The target is a ChsH2 rubredoxin-like zinc ribbon domain-containing protein from Sulfolobaceae.

Target sequence: MREEEIRELYFKYFDENKLPFIQCNKCGHKFYYPRVLCPKCGSSDIEVRFSKGLGKIFAMTKVYRKDGSYVIYGIVELEEGFRMYSNIIEESQADINRKVEVIFKEINGKKYPLFKTVTHLHNF

Starting minibinder: MIVFFYKDSNGLYHFIVKINGKYYVKVANDEDSAKIYKPGDANKIDEEDVEELKFQMKYAKSFFPFLQ

Backbone model:
Amino acid sequence: MREEEIRELYFKYFDENKLPFIQCNKCGHKFYYPRVLCPKCGSSDIEVRFSKGLGKIFAMTKVYRKDGSYVIYGIVELEEGFRMYSNIIEESQADINRKVEVIFKEINGKKYPLFKTVTHLHNF
Amino acid sequence: MIVFFYKDSNGLYHFIVKINGKYYVKVANDEDSAKIYKPGDANKIDEEDVEELKFQMKYAKSFFPFLQ
């Protein structure tokens, strides 16, 4: 499978509200950005898998607007054991190790994954 | 020092900076803002994440959500 084909599958999966990632079948390494070779061991024996979209904030930075509001960029660590660079929407105060879940938002006609903080454990 | 940066389609600069042997992620409205950056614990990243983060930033236009 060509890298271009994996990228097109990712956009199809985003449209379906699914969060893909790749696992290498040879070494077990998990990575988000679609590639045809494992970045750890170089194997071509890779498989697309789906995350439940649950994770935690590993790192974050705020970008302030003139009105004092801000946007959060950060690294999310998914429960499956891979990390993603993403926007984080603050429904409850964001901080390191706070729980997040994936949401899918349309930007310029395409759906993309980003994360929101989880405010409540009532439904768990 | 600035290890890597990328200007996104919204005009925001995404930086990886190294200060005292530790790595940090920063996003700023202009290129010069990263030069005065003071690190915080919340934006510290692991050294092993640096190469993957560069990859995601460099190829981000297909996968990064942008501010609306």

All structures and outcomes here come from computation, not from measurement.

The first mutant carries His14→Val/Ala42→Trp/Ile45→Tyr/Phe55→Glu. In the starting binder, our incumbent, His14 touches target Tyr73 and hydrogen-bonds to Tyr85, while Ala42 pairs backbones with target Met60. Ile45 meets target Ile75, and Phe55 target Tyr33 and Arg35. The mutant's predicted affinity is far lower than the incumbent's. No reliable complex emerges, so the damage cannot be traced to any one substitution.

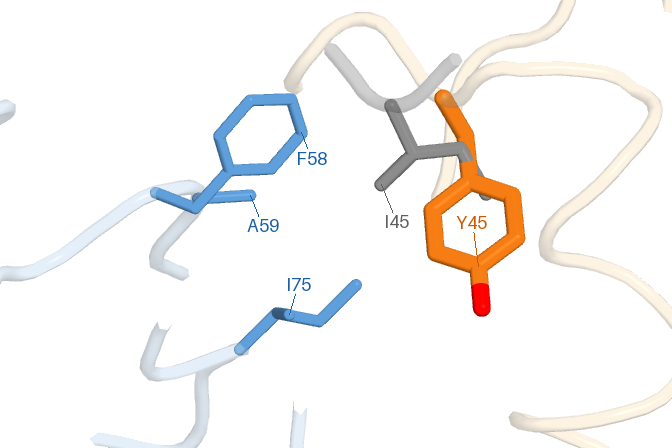
Ile45→Tyr, overlaid on the incumbent's pose near target Phe58, Ala59 and Ile75, with the old side chain gray, the new orange and target residues blue. Throughout, dashed lines are the polar contacts of just the one model drawn; only those that persist from model to model count as bonds in the text.

Phe66→Met changes a loop residue that only grazes target Asn87 and Ile107. In predicted binding, this mutant roughly matches the incumbent, which stays. Met66 reaches target Tyr73, Tyr85, Ser86 and Asn87, but the added contacts bring no clear benefit.

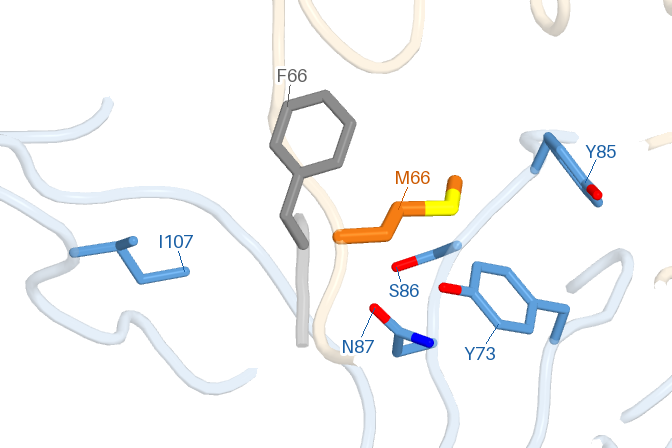
Phe66→Met among target Tyr73, Tyr85, Asn87 and Ile107.

Leu53→Ala/Phe64→Asn/Pro65→Asp replaces two residues resting on target Tyr85 and a proline against target Asn87 and Leu114. The mutant is predicted to bind less strongly than the incumbent. The binder shifts: Asn64 hydrogen-bonds to target Tyr33, Asp65 finds no lasting partner, and His14 loses target Tyr85. Removing nonpolar bulk probably unsettles the fit.

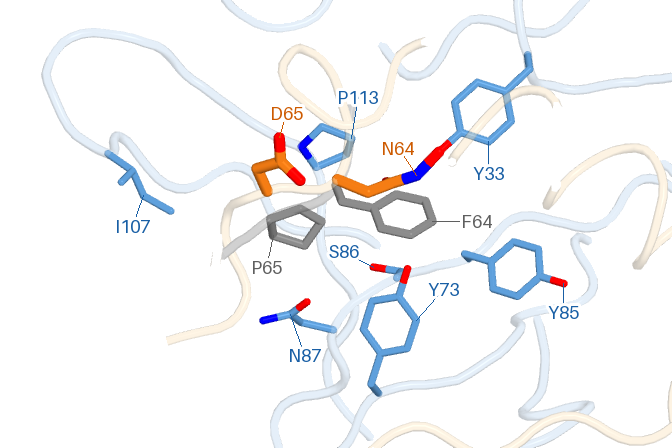
Phe64→Asn/Pro65→Asp near target Tyr33, Tyr85 and Asn87.

Val25→Phe enlarges a residue on the binder's third strand that scarcely reaches target Thr61 and Tyr85. With this substitution, the binder's hold is expected to tighten, and the mutant becomes the incumbent. The ring lies against target Ala59, Met60, Thr61, Tyr73, Ile75 and Tyr85, apparently filling a largely nonpolar space that valine leaves open. Binder Pro65 and Phe66 also gain contacts.

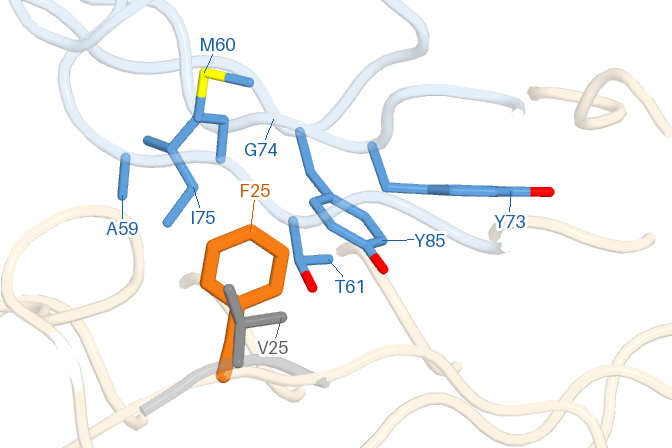
Val25→Phe among target Ala59, Met60, Thr61, Tyr73, Ile75 and Tyr85.

Phe25→Arg/Ala42→Val/Pro65→Glu/Leu67→Phe alters that ring and three loop residues: Ala42 by target Met60 and Ile96, Pro65 on target Ile107 and Tyr112, and Leu67 on target Asn87 and Lys105. Following these substitutions, modelled binding is severely impaired. The binder cannot be placed with confidence. Putting charges at the packed positions 25 and 65 is a plausible cause.

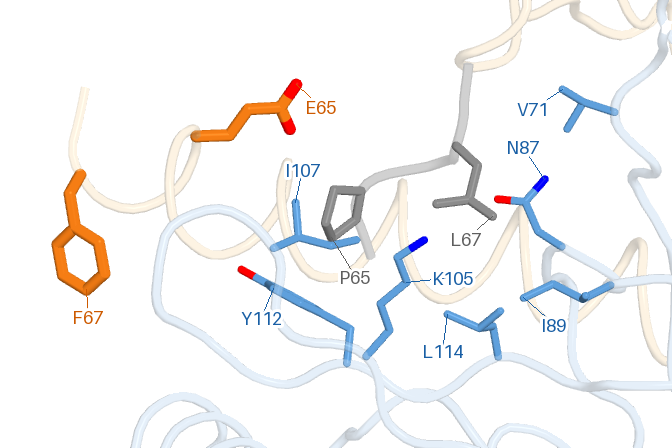
Pro65→Glu/Leu67→Phe, overlaid on the incumbent's pose near target Asn87, Lys105, Ile107 and Tyr112.

Next comes Asp46→Arg/Leu67→Ile/Gln68→Glu. Asp46 touches target Phe58 and forms a salt bridge with target Arg83. The Leu67 backbone hydrogen-bonds to target Tyr73 and Asn87, and that of Gln68 to target Arg65. Computed affinity holds about steady, and the incumbent remains. The bonds to target Asn87 and Arg65 survive, as backbone bonds often do. Arg46 now sits near the like-charged target Arg83, suggesting that this particular salt bridge is dispensable.

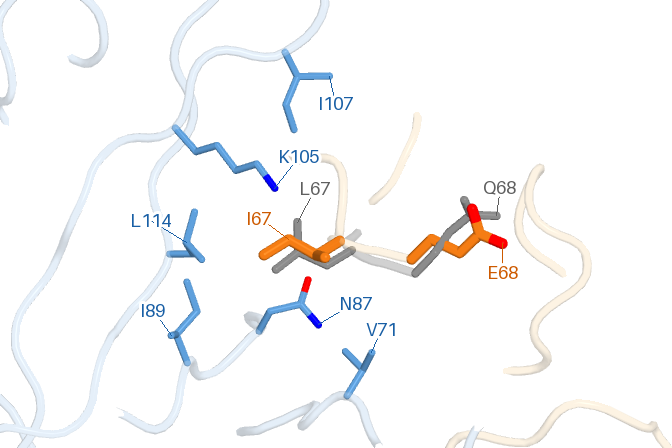
Leu67→Ile/Gln68→Glu near target Val71, Asn87 and Lys105.

In Leu12→Arg/Leu53→Gln/Phe55→Asn, the outgoing strand residue Leu12 touches target Tyr73. On the binder's second helix, Leu53 meets target Ile75 and Tyr85, and Phe55 target Tyr33 and Arg35. Compared with the incumbent's, predicted affinity is much lower. Arg12 moves to target Val63, Gln53 keeps target Ile75, Asn55 disengages, and His14 loses target Tyr85. Together, these polar groups seem to be poor replacements for the hydrophobic packing.

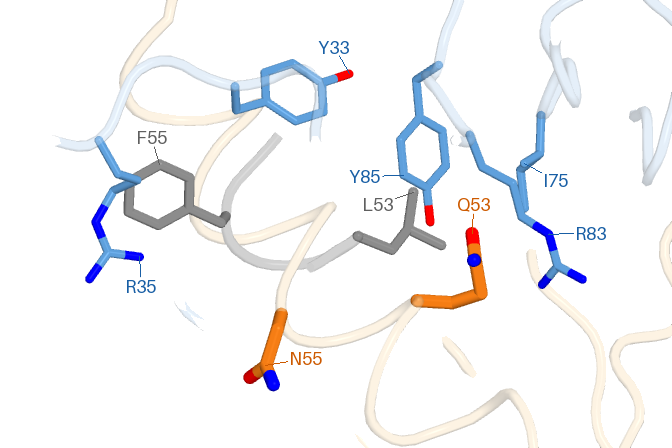
Leu53→Gln/Phe55→Asn near target Tyr33, Arg35, Ile75 and Tyr85.

Phe25→Gln/Asn43→Ala/Leu53→Gln/Phe64→Leu changes Phe25 and Leu53, both on target Ile75 and Tyr85, along with Asn43, which brushes target Met60, and Phe64, now on target Phe14, Tyr32 and Tyr33. This binder is predicted to underperform the incumbent by a wide margin. There is no trustworthy pose to inspect, though a loss of hydrophobic cover around target Tyr85 could be responsible.

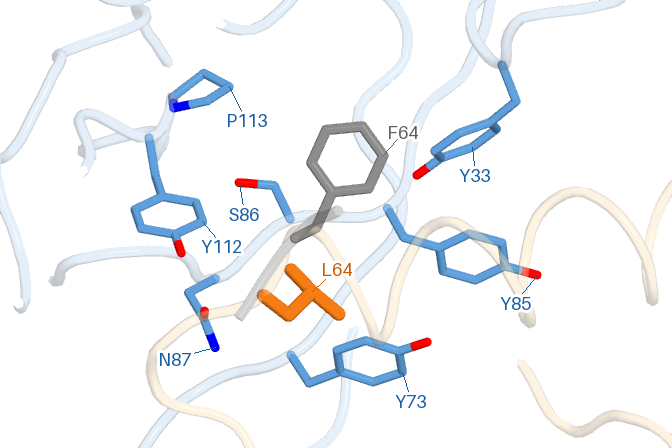
Phe64→Leu near target Tyr33, Tyr73 and Tyr85.

Leu12→Phe/Ala42→Gly/Gln56→Phe/Phe66→Val involves Leu12 and Phe66, both touching target Tyr73, Ala42 on target Ile96, and Gln56, which hydrogen-bonds to the backbone of target Tyr85. In the prediction, the mutant binds less strongly than the incumbent. Both new rings find contacts, but Phe56 cannot make the hydrogen bond, Gly42 leaves target Ile96, and Val66 hardly reaches the target. These losses may outweigh the new packing.

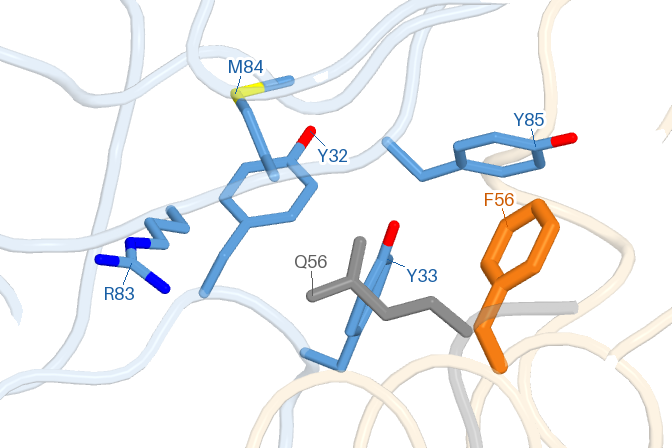
Gln56→Phe near target Tyr33, Met84 and Tyr85.

Consider Val27→Ile/Glu52→Lys/Gln56→Asn/Phe63→Leu. Val27 sits on target Thr61, Val63 and Tyr73, Glu52 pairs with target Arg35, and Gln56 bonds to target Tyr85. Phe63 nestles among target Arg7, Tyr10, Phe11, Tyr33 and Pro34. With these substitutions present, the modelled hold loosens greatly. Ile27 keeps its neighbors, but the salt bridge and hydrogen bond disappear, and Leu63 no longer reaches target Arg7. Reversing a charge beside an arginine likely contributes.

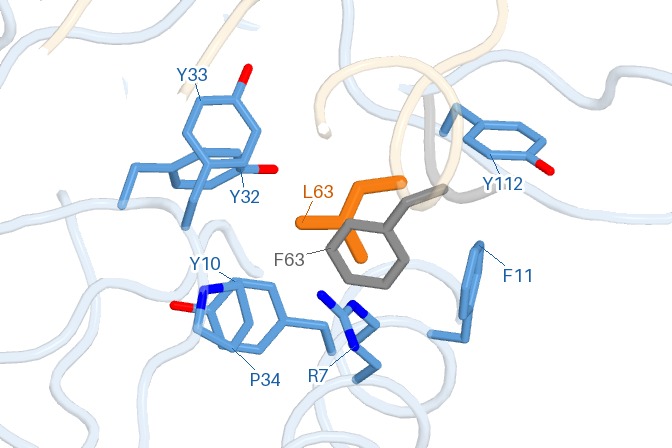
Phe63→Leu among target Arg7, Tyr10, Phe11, Tyr33 and Pro34.

Phe25→Trp/Asp46→Pro/Asp49→Ser/Glu52→Phe enlarges the ring on target Ile75 and Tyr85, and replaces two aspartates paired with target Arg83 and the glutamate paired with target Arg35. The resulting complex shows impaired predicted binding. Trp25 stays in the same site but loses target Ile75, while Phe52 settles on target Ile75, Arg83 and Met84. That packing may not repay the loss of the salt bridges.

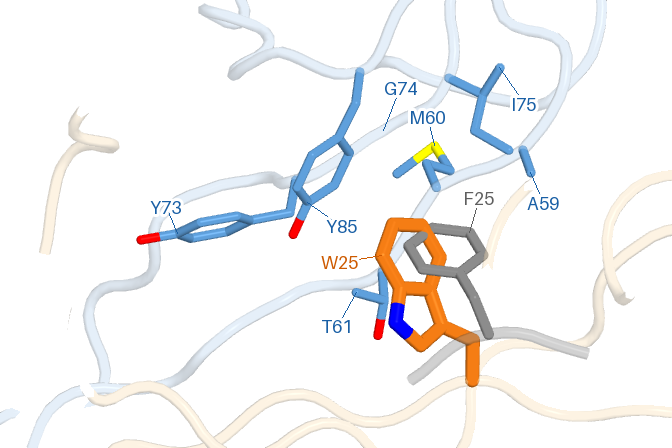
Phe25→Trp among target Met60, Thr61, Tyr73, Gly74 and Tyr85.

Glu52→Asp/Leu67→Phe/Gln68→Met shortens the acid facing target Arg35 and changes the tail that lies along target Asn87, Lys105 and Arg65. Predicted affinity is essentially unchanged, so the incumbent is kept. Asp52 preserves the salt bridge, Phe67 touches target Lys105, Ile107 and Leu114, and the backbone bonds to target Asn87 and Arg65 persist. The tail again appears tolerant.

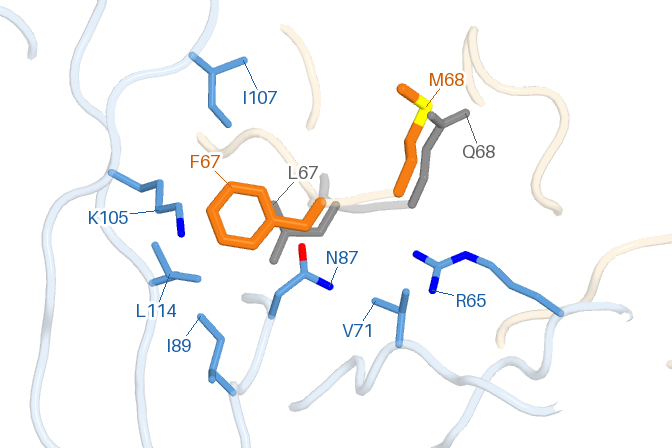
Leu67→Phe/Gln68→Met near target Arg65, Asn87, Lys105 and Leu114.

In Tyr6→Glu/Ala42→Ser/Glu52→Met/Phe55→Glu, the outgoing Tyr6 has no consistent target contact, Ala42 pairs with target Met60, and Glu52 and Phe55 both engage target Arg35. Computed affinity is higher than the incumbent's, and this mutant takes its place. Met52 lies on target Ile75, Arg83 and Met84, while Glu55 takes over the salt bridge to target Arg35 and still touches target Tyr33. Ser42 keeps the backbone pairing, and Glu6 stays off the interface. The helix seems to gain packing without giving up charge pairing, though no substitution is tested alone. Phe55→Glu also occurs in the first mutant, a reminder that a group's outcome need not apply to each member.

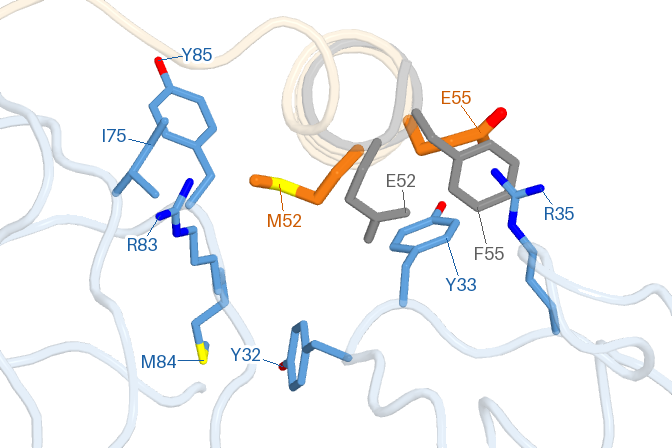
Glu52→Met/Phe55→Glu near target Tyr33, Arg35, Ile75, Arg83 and Met84.

Asn43→Leu/Met52→Arg/Leu67→Phe changes the asparagine skirting target Met60, the new methionine on target Ile75, Arg83 and Met84, and the leucine on target Asn87, Ile89, Lys105 and Leu114. In predicted binding, the mutant falls far short of the incumbent. Leu43 and Phe67 both make contacts, but Arg52 loses target Ile75 and Met84 and sits close to target Arg83. Repulsion combined with lost packing is the likeliest explanation.

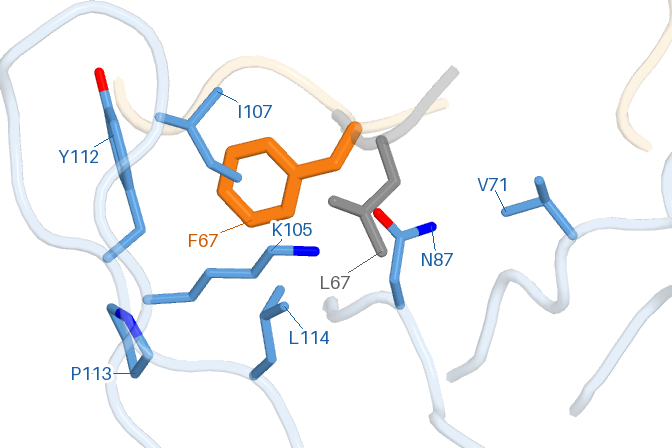
Leu67→Phe near target Asn87, Ile107, Tyr112 and Leu114.

Leu12→Phe/Asp49→Pro/Leu67→Phe repeats that tail substitution and replaces Leu12, on target Val63 and Tyr73, and Asp49, which touches target Ile75 and pairs with target Arg83. The mutant is expected to bind far less strongly than the incumbent. Its position on the target is unresolved. Proline removes the charge and may distort the second helix, although the other substitutions could share the blame.

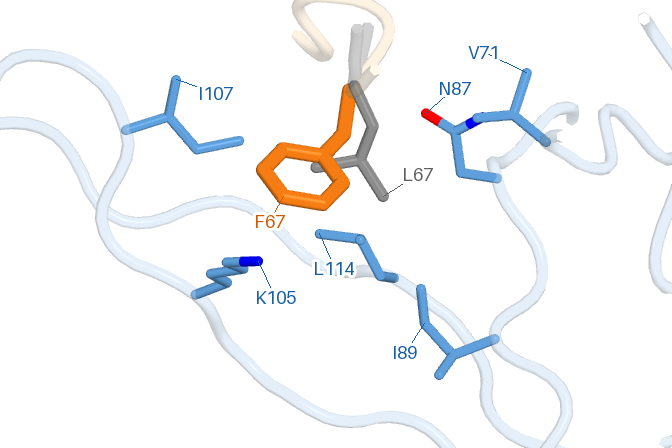
Leu67→Phe, overlaid on the incumbent's pose near target Asn87, Ile89 and Lys105.

Gly40→Lys/Ser62→Glu/Phe66→Tyr changes two residues without stable target partners and a ring lying on target Tyr73, Tyr85, Ser86 and Asn87. With these substitutions, the predicted hold tightens, making this mutant the incumbent. Glu62 forms a salt bridge with target Arg7 and touches target Phe11. Tyr66 gives up the ring's packing and makes a backbone hydrogen bond to target Tyr73, while Lys40 remains unengaged. The new charge pair may drive the gain, but binder Asn29, Asn43 and Tyr59 also acquire hydrogen bonds.

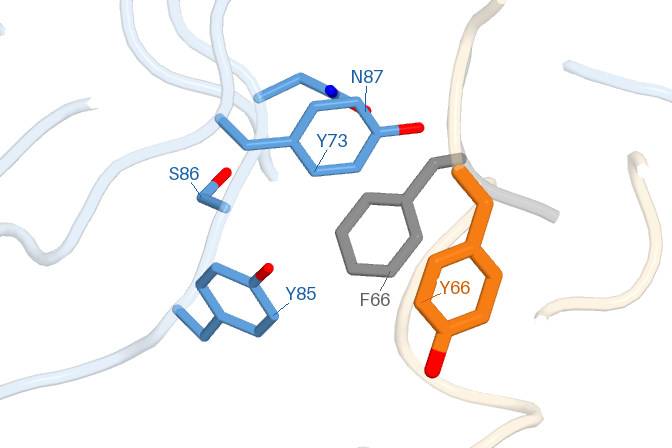
Phe66→Tyr near target Tyr73, Tyr85, Ser86 and Asn87.

This incumbent is the best design overall, with far better predicted binding than the start. It carries Tyr6→Glu/Val25→Phe/Gly40→Lys/Ala42→Ser/Glu52→Met/Phe55→Glu/Ser62→Glu/Phe66→Tyr.

Final sequence: MIVFFEKDSNGLYHFIVKINGKYYFKVANDEDSAKIYKPKDSNKIDEEDVEMLKEQMKYAKEFFPYLQ

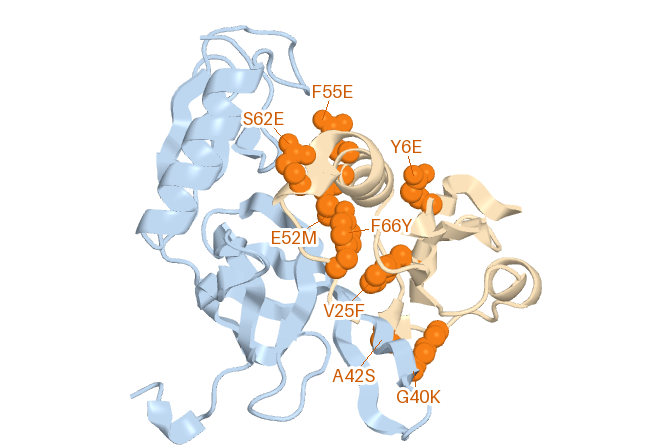
The final complex, with the target pale blue, the binder pale orange and side chains that differ from the start as orange spheres.

The predictions favor a binder that covers the target's strand surface around Tyr73, Ile75 and Tyr85 with mostly hydrophobic side chains. Phenylalanine at binder position 25 has the clearest support, being the only gain isolated by a single substitution. Binder Leu12, Val27, Met52, Leu53 and Phe64 extend that cover, with His14 and Gln56 supplying hydrogen bonds. Farther out, binder Phe63 rests by target Tyr10 and Phe11, Pro65 meets target Ile107, and a small residue at position 42 pairs backbones with target Met60.

The predictions also favor acids facing the target's arginines: binder Asp49 for Arg83, Glu55 for Arg35 and Glu62 for Arg7. Binder positions 46, 67 and 68 appear more forgiving. The changes to avoid, all inferred from combined substitutions, are polar replacements for binder Phe25, Leu53 or Pro65, a positive charge at position 52, removal of Gln56, and proline at position 49 in the second helix.